Q: How does an antibody grip a surface where acidic side chains lie among exposed loop backbone and a few hydrophobic patches? That is the problem at this site on the bacterial mRNA interferase MqsR.

The target is: MEKRTPHCKLTMVKTLVEAGKVRTTHAARGGANELGFAFSDMLDVVMALTSADFYKSMTTHADHTVWQDVYRPSTQAGDVYLKLTVIDDVLIVSFKEL

The starting Fv is: VH: QVQLVQSGAEVKKPGASVKVSCKASGYTSTSYIMHWVRQAPGQGLEWMGRIKFVNGKTKYAPRLQDRVTMTRDTSTSTVYMELSSLRSEDTAVYYCARDVNKGGQLKSVWGQGTTVTVSS VL: DVVMTQSPLSLPVTLGQPASISCKSSQSLLEDNRNNRLNWFQQRPGQSPRRLIYKASILLSGVPDRFSGSGSGTDFTLKISRVEAEDVGVYYCMQSLQYPYTFGQGTRLEIK

A model of the two together, with the target as the first chain:
């Protein structure tokens, strides 16, 4: 399922990142490494997100009640596909070249 | 704070080559794209191409692609632009430029420019 | 190549008054019905250019809020709400939708 509005408020995402309540999937960290991004660089990208960067929200294949927000920000390494969700913390699900 | 420092001015004859360096200093990562832009005297800006620092992959403006080569040296954080078969029309100031994401804020950083003069 | 056309090419302005610069592209810069891949640059006399605006309307860090960008598709505008002496220079639009990236001819802003 997809929708054109964010599932998680971006302000809440940024508050959690500032509090250190953020982690990544193995795939997201791998994609970031291919772009030359350290973990702290990934967090800088999240903190720079605006509503203009939002692309869509989508459910996971495995669980249609879990929503993930997709952003397409401009970064120092070009445009990035960034997918995240909030459970108790921010989980960066995808981070890769667009 | 990231700064880009370019090599000094060059005077060349037609048919020669020039290689301009652009060295990043300050807190930098490998996660950036370096663009090259030139400006002939009294003229506007012309995009020449870009190189991805992490992997060295390039894209060049089609009208220059037969004569331009961009490379990088990861050990020195330096990017190079080489232009061959120089003509008088290549007389310009050559700039390197990149973005920096600093504290969650995107900034534009440009080198000071390198004047290349091609004269007989 | 995408052709970028600016007007006016010369813009004398009285200090404290607004200024407006037009940029038109030979094809739409709107990506995915979301973001216009249009940038504005400023080059002060004797200095390197700097980018002021990306995605048509988003200011880069450190750019004064008297600058604004608007427009969509093929028609774009840079506005300065109140011109200051430090705003003297040449302003360029640039499309970043497709390679090669291309600039407009530039608009020289001067205090009259």

A: It has to match charge and shape together. Every structure and outcome here comes from computational prediction, not from measurement. Binder residues carry HC or LC for the heavy or light chain, and residues with no prefix belong to MqsR. Numbering runs sequentially along each chain, without an antibody scheme.

Q: In CDR-H3, HC L106 rests against T75. What does HC L106T do?

A: Predicted binding is about the same, so the parent, the best design so far, stays. The threonine only grazes A48, while HC S31 and HC N101 gain hydrogen bonds to Q76, which may offset the lost packing.

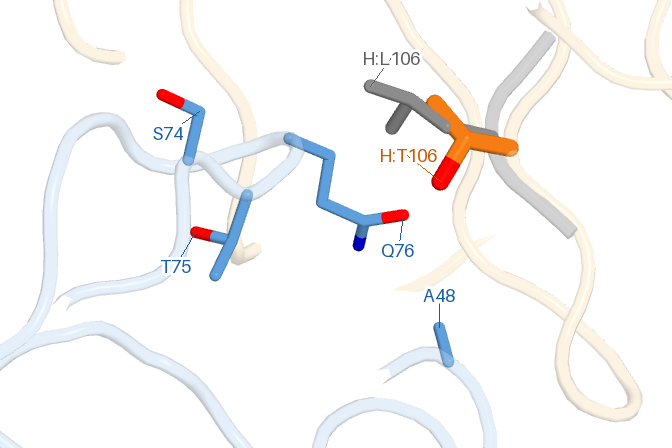
HC L106T is shown with the old side chain in gray, the new one in orange and target residues A48, S74, T75 and Q76 in blue. Throughout, dashed lines are the polar contacts of just the one model drawn; only those that persist from model to model count as bonds in the text.

Q: HC S31 in CDR-H1 lies against G36 and F37 and hydrogen bonds to Q76. How does HC S31W fare?

A: It scores far below the parent. No reliable bound arrangement emerges, so there are no contacts to read, but the indole is probably too bulky for this spot.

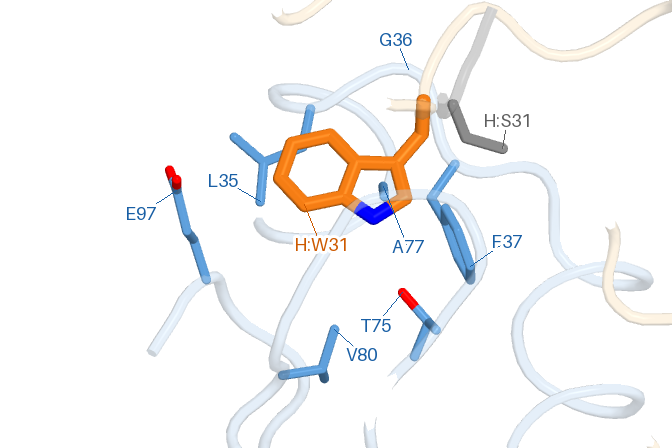
HC S31W is shown with target residues including L35, G36, F37 and A77.

Q: What about HC D99N, where the CDR-H3 aspartate touches Q76?

A: The mutant scores about level with the parent and is not kept. Asparagine still touches Q76, and contacts appear elsewhere, including a hydrogen bond from HC Y27 to D41. The negative charge seems dispensable.

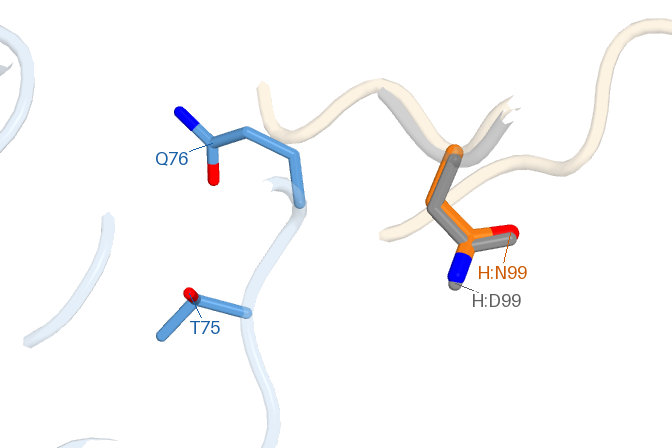
HC D99N is shown with target residues T75 and Q76.

Q: HC K52 in CDR-H2 forms a salt bridge with E97. What happens with HC K52R?

A: Predicted binding is stronger, and this becomes the parent. Arginine keeps the bridge and adds a hydrogen bond to the A77 backbone, probably because its broad guanidinium group can serve both partners. Elsewhere, LC E31 pairs with R72, LC R37 comes near that same positive residue, and HC I33 loses its backbone hydrogen bond with Q76.

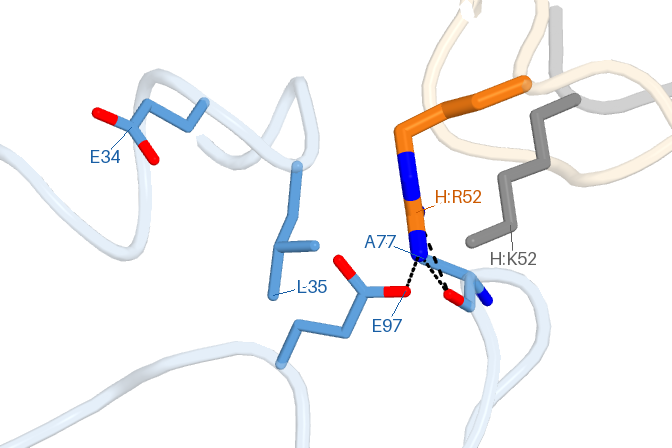
HC K52R is shown with target residues E34, L35, A77 and E97.

Q: LC E31 in CDR-L1 now pairs with R72. What does shortening it with LC E31D do?

A: The mutant scores below the parent. Aspartate holds no lasting contact with the target, and LC D32 and LC R34 both come off Y55. The charge is unchanged, so the likely problem is reach.

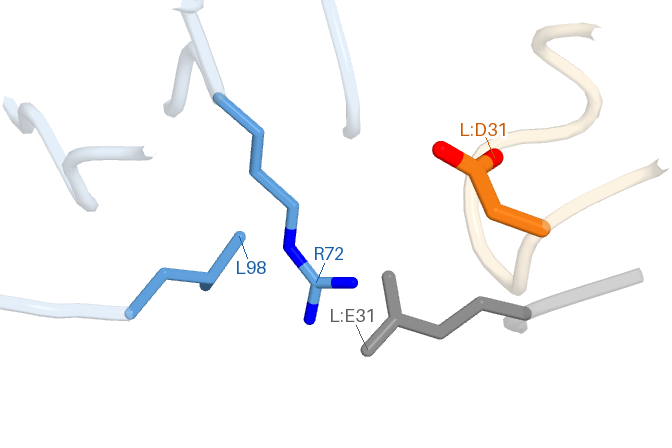
LC E31D is shown with target residues R72 and L98.

Q: In the same loop, LC N35 only brushes A52 and R72. How does LC N35P compare?

A: Predicted binding is essentially unchanged, and the parent stays. Proline skims A52, and LC R37 gains packing against D79. This peripheral position apparently tolerates a stiffer backbone without profiting from it.

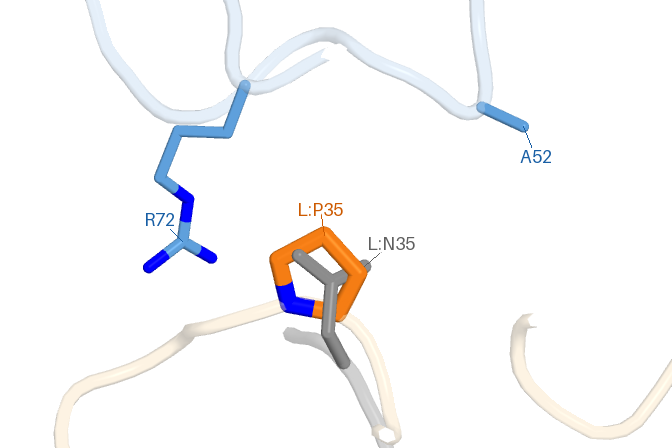
LC N35P is shown with target residues A52 and R72.

Q: HC R52 holds both E97 and the A77 backbone. What comes of HC R52V?

A: Predicted binding is much weaker, and the complex cannot be placed with confidence. A short hydrocarbon side chain can supply neither the salt bridge nor the hydrogen bond, which probably explains the loss.

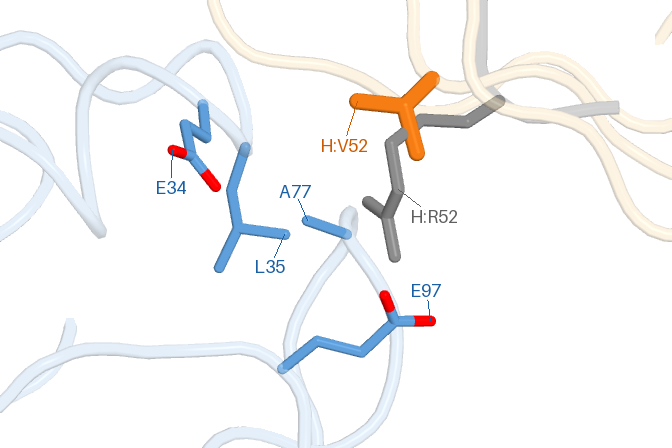
HC R52V is shown with target residues E34, L35, A77 and E97.

Q: Back at HC D99, which sits against Q76, what does HC D99L do?

A: It falls far below the parent. Leucine finds no stable target contact, HC L106 leaves T75, and LC Y54 leaves S74. Since asparagine is tolerated, a polar group here may help hold CDR-H3 in shape.

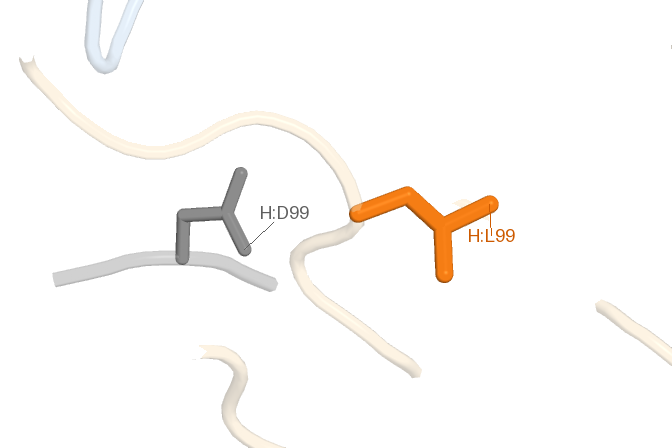
HC D99L is shown with the old binder laid onto the new pose and no target residue close enough to draw.

Q: And HC S31D, replacing the serine that meets G36, F37 and Q76?

A: Predicted binding is weaker. Aspartate keeps those contacts, including the hydrogen bond, but brings its negative charge near D41. Repulsion probably contributes, and so may the added bulk.

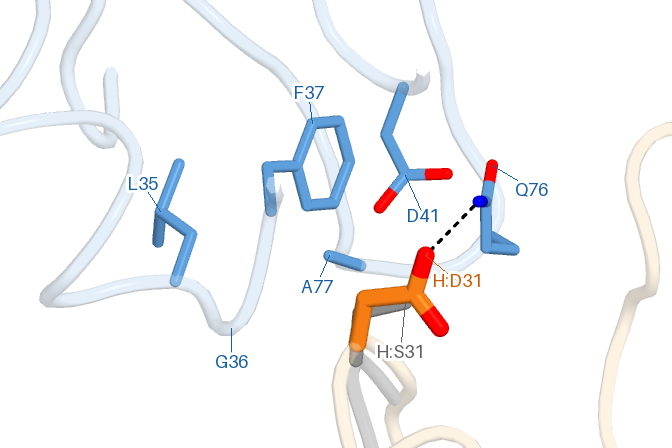
HC S31D is shown with target residues including G36, F37, D41 and Q76.

Q: HC V54 in CDR-H2 leans on L35 and G36. What is the effect of HC V54H?

A: The mutant scores below the parent. Histidine keeps both neighbors, adds E34, and hydrogen bonds to the backbone of N33, E34 and G36, so the contacts do not explain the drop. Stripping water from these polar groups may cost more than the bonds repay.

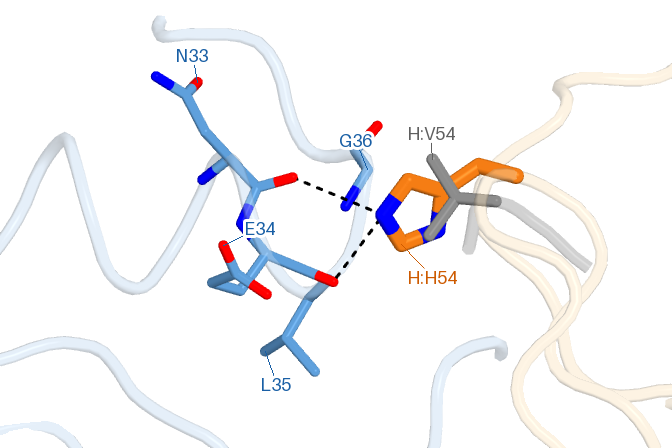
HC V54H is shown with target residues N33, E34, L35 and G36.

Q: What if HC R52I puts isoleucine in place of the arginine that links E97 and A77?

A: It scores far below the parent and yields no trustworthy complex. Being slightly larger than valine apparently does nothing to replace the missing charge and hydrogen bond donors.

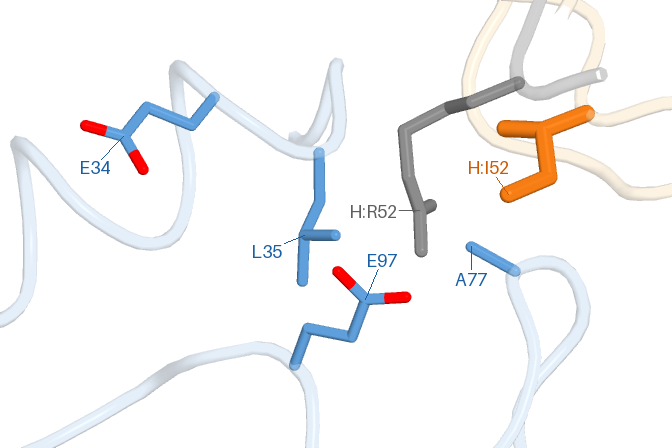
HC R52I is shown with target residues E34, L35, A77 and E97.

Q: LC R34 in CDR-L1 lies against Y55 in the parent. How does LC R34F turn out?

A: Predicted binding is stronger, so the parent now carries HC K52R and LC R34F. The ring spreads across D53, F54, Y55 and R72. LC E31 loses its bridge to R72, while LC R37 no longer crowds that like charge. An aromatic face probably suits this patch because it offers broad packing without putting another positive charge beside R72.

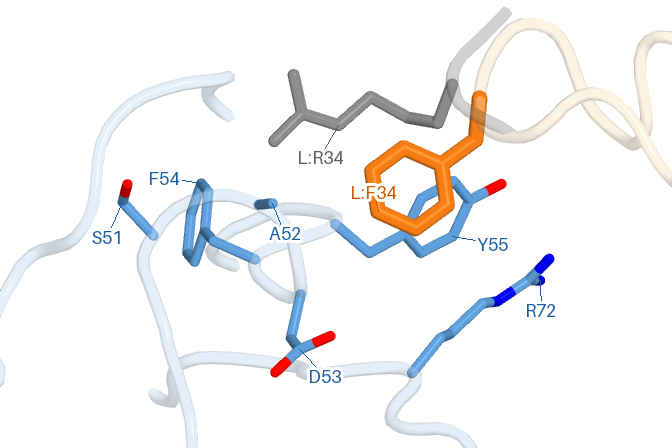
LC R34F is shown with target residues including D53, F54, Y55 and R72.

Q: HC V54 still touches L35 and G36. What does HC V54H do in this parent?

A: Predicted binding is again weaker. Histidine retains that packing and bonds to the E34 and G36 backbone, and HC K57 gains a salt bridge with E34. The contacts still give no clear cause, but the repeat suggests that a compact nonpolar residue fits better.

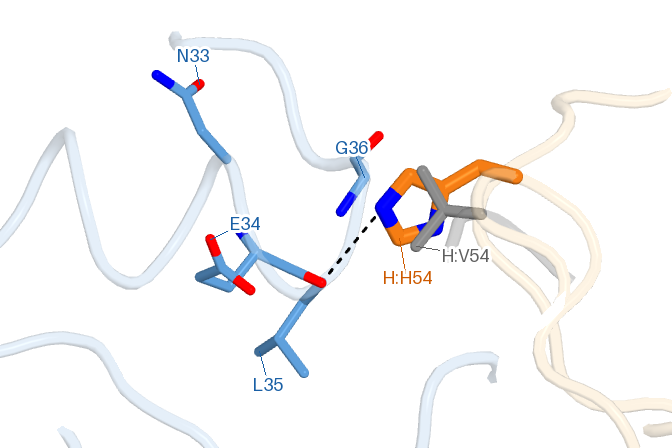
HC V54H is shown beside target residues N33, E34, L35 and G36.

Q: HC N101 in CDR-H3 makes only glancing contact with Q76 at this stage. What about HC N101I?

A: It scores below the parent. Isoleucine settles against D44, V45 and T75, but HC R50 loses a salt bridge with E97, HC L106 leaves S74, and LC D32 leaves Y55. The local gain may shift the binder at the expense of other contacts.

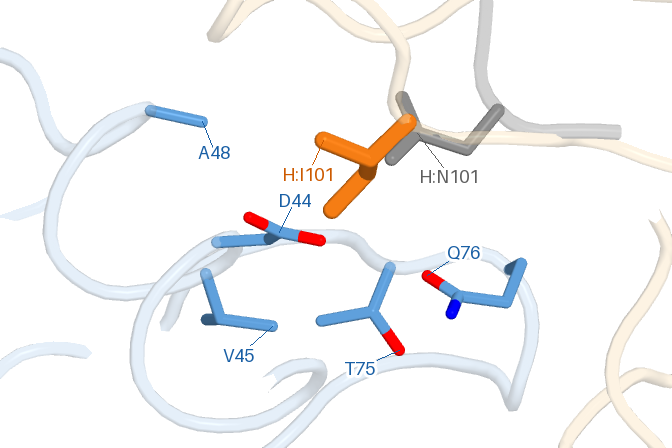
HC N101I is shown with target residues D44, V45, A48, T75 and Q76.

Q: HC L106 covers S74 and T75 in the parent. What does HC L106D give?

A: Predicted binding is far weaker. Aspartate makes no persistent target contact, and LC K55 loses its hydrogen bond to S74. Threonine is tolerated in the starting design, so the likely fault is placing a charge against this neutral stretch, more than losing leucine itself.

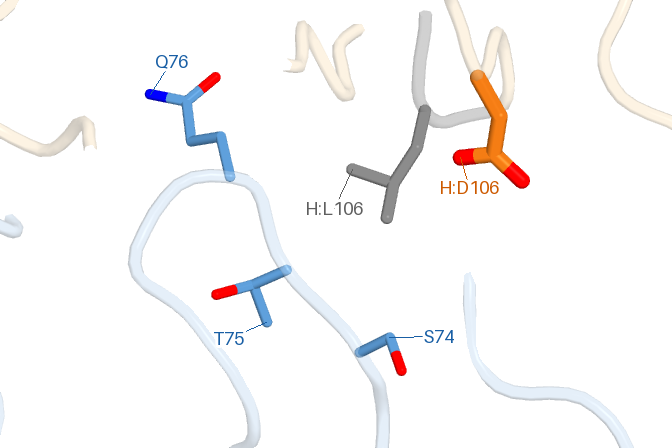
HC L106D is shown with target residues S74, T75 and Q76.

Q: How does HC R52F do, with a ring replacing the arginine that engages E97 and the A77 backbone?

A: The mutant lands far below the parent, with no dependable bound structure. Phenylalanine fares like valine and isoleucine, which suggests that bulk cannot stand in for a positive, hydrogen-bonding tip.

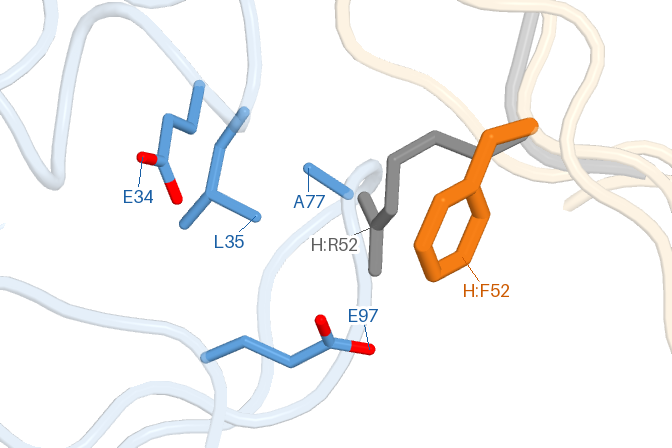
HC R52F is shown laid onto the earlier design's pose, with target residues E34, L35, A77 and E97.

Q: HC S31 still sits on G36 and F37 and bonds to Q76. What happens when HC S31A removes its hydroxyl?

A: It scores above the parent and is carried forward. Alanine keeps G36 and F37 but gives up the hydrogen bond, and HC L106 gains contact with Q76. The hydroxyl may cost more to bury than its bond is worth, whereas a methyl group fits without that penalty.

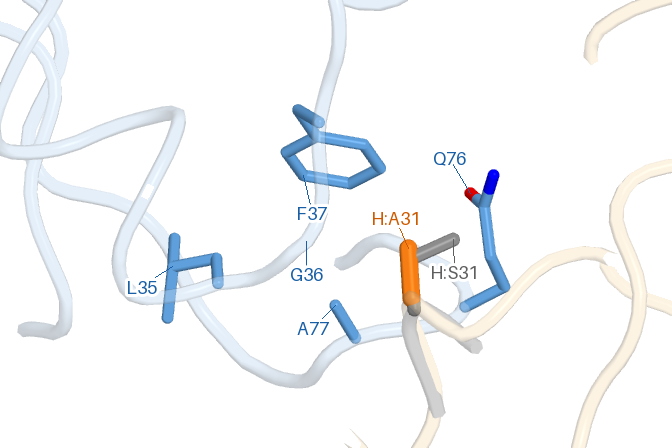
HC S31A is shown with target residues L35, G36, F37, Q76 and A77.

Q: With HC A31 against G36 and F37, what does HC A31V do?

A: Predicted binding is weaker, so alanine stays. Valine touches the same residues, leaving no explanation in the contacts alone. Together with tryptophan and aspartate, though, it points to limited room.

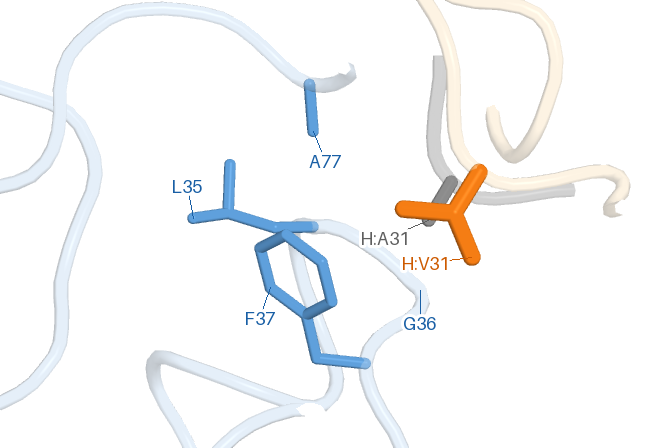
HC A31V is shown with target residues L35, G36, F37 and A77.

Q: Which design is best overall?

A: The one with HC S31A/K52R and LC R34F. Its predicted binding is far stronger than that of the starting Fv, and its interface is modelled with confidence.

Its sequence is: VH: QVQLVQSGAEVKKPGASVKVSCKASGYTSTAYIMHWVRQAPGQGLEWMGRIRFVNGKTKYAPRLQDRVTMTRDTSTSTVYMELSSLRSEDTAVYYCARDVNKGGQLKSVWGQGTTVTVSS VL: DVVMTQSPLSLPVTLGQPASISCKSSQSLLEDNFNNRLNWFQQRPGQSPRRLIYKASILLSGVPDRFSGSGSGTDFTLKISRVEAEDVGVYYCMQSLQYPYTFGQGTRLEIK

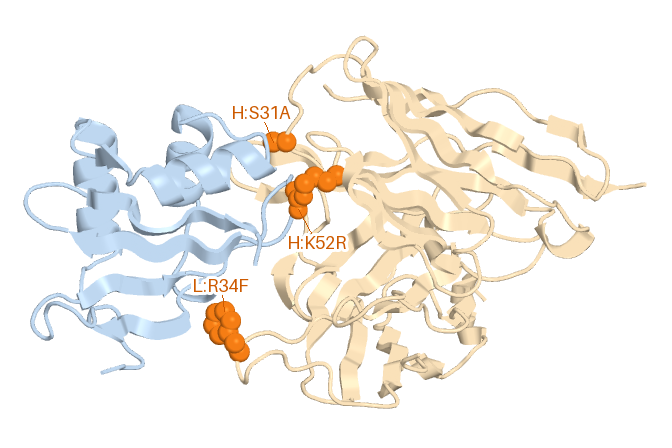
The whole final complex is shown with the target in pale blue, the binder in pale orange and the side chains that differ from the start as orange spheres.

Q: What does this target want from a binder?

A: The predictions favor a long, positive side chain at HC 52, preferably arginine, to reach both E97 and the A77 backbone. They favor compact nonpolar residues against the L35 to F37 stretch, with alanine at HC 31 and valine at HC 54. In CDR-H3, they prefer a small polar residue at HC 99 and an uncharged one at HC 106, where leucine covers S74 to Q76.

On the light chain, they favor phenylalanine at LC 34, over D53 to Y55 and R72, and the reach of glutamate at LC 31. In the final model, LC E31 and LC D32 both pair with R72, and LC R37 pairs with D79.

They disfavor hydrophobic replacements at HC 52, HC 99 and HC 101, residues larger than serine at HC 31, histidine at HC 54 and aspartate at HC 106. Added contacts alone are a poor guide here, since several mutants gain them and still have weaker predicted binding.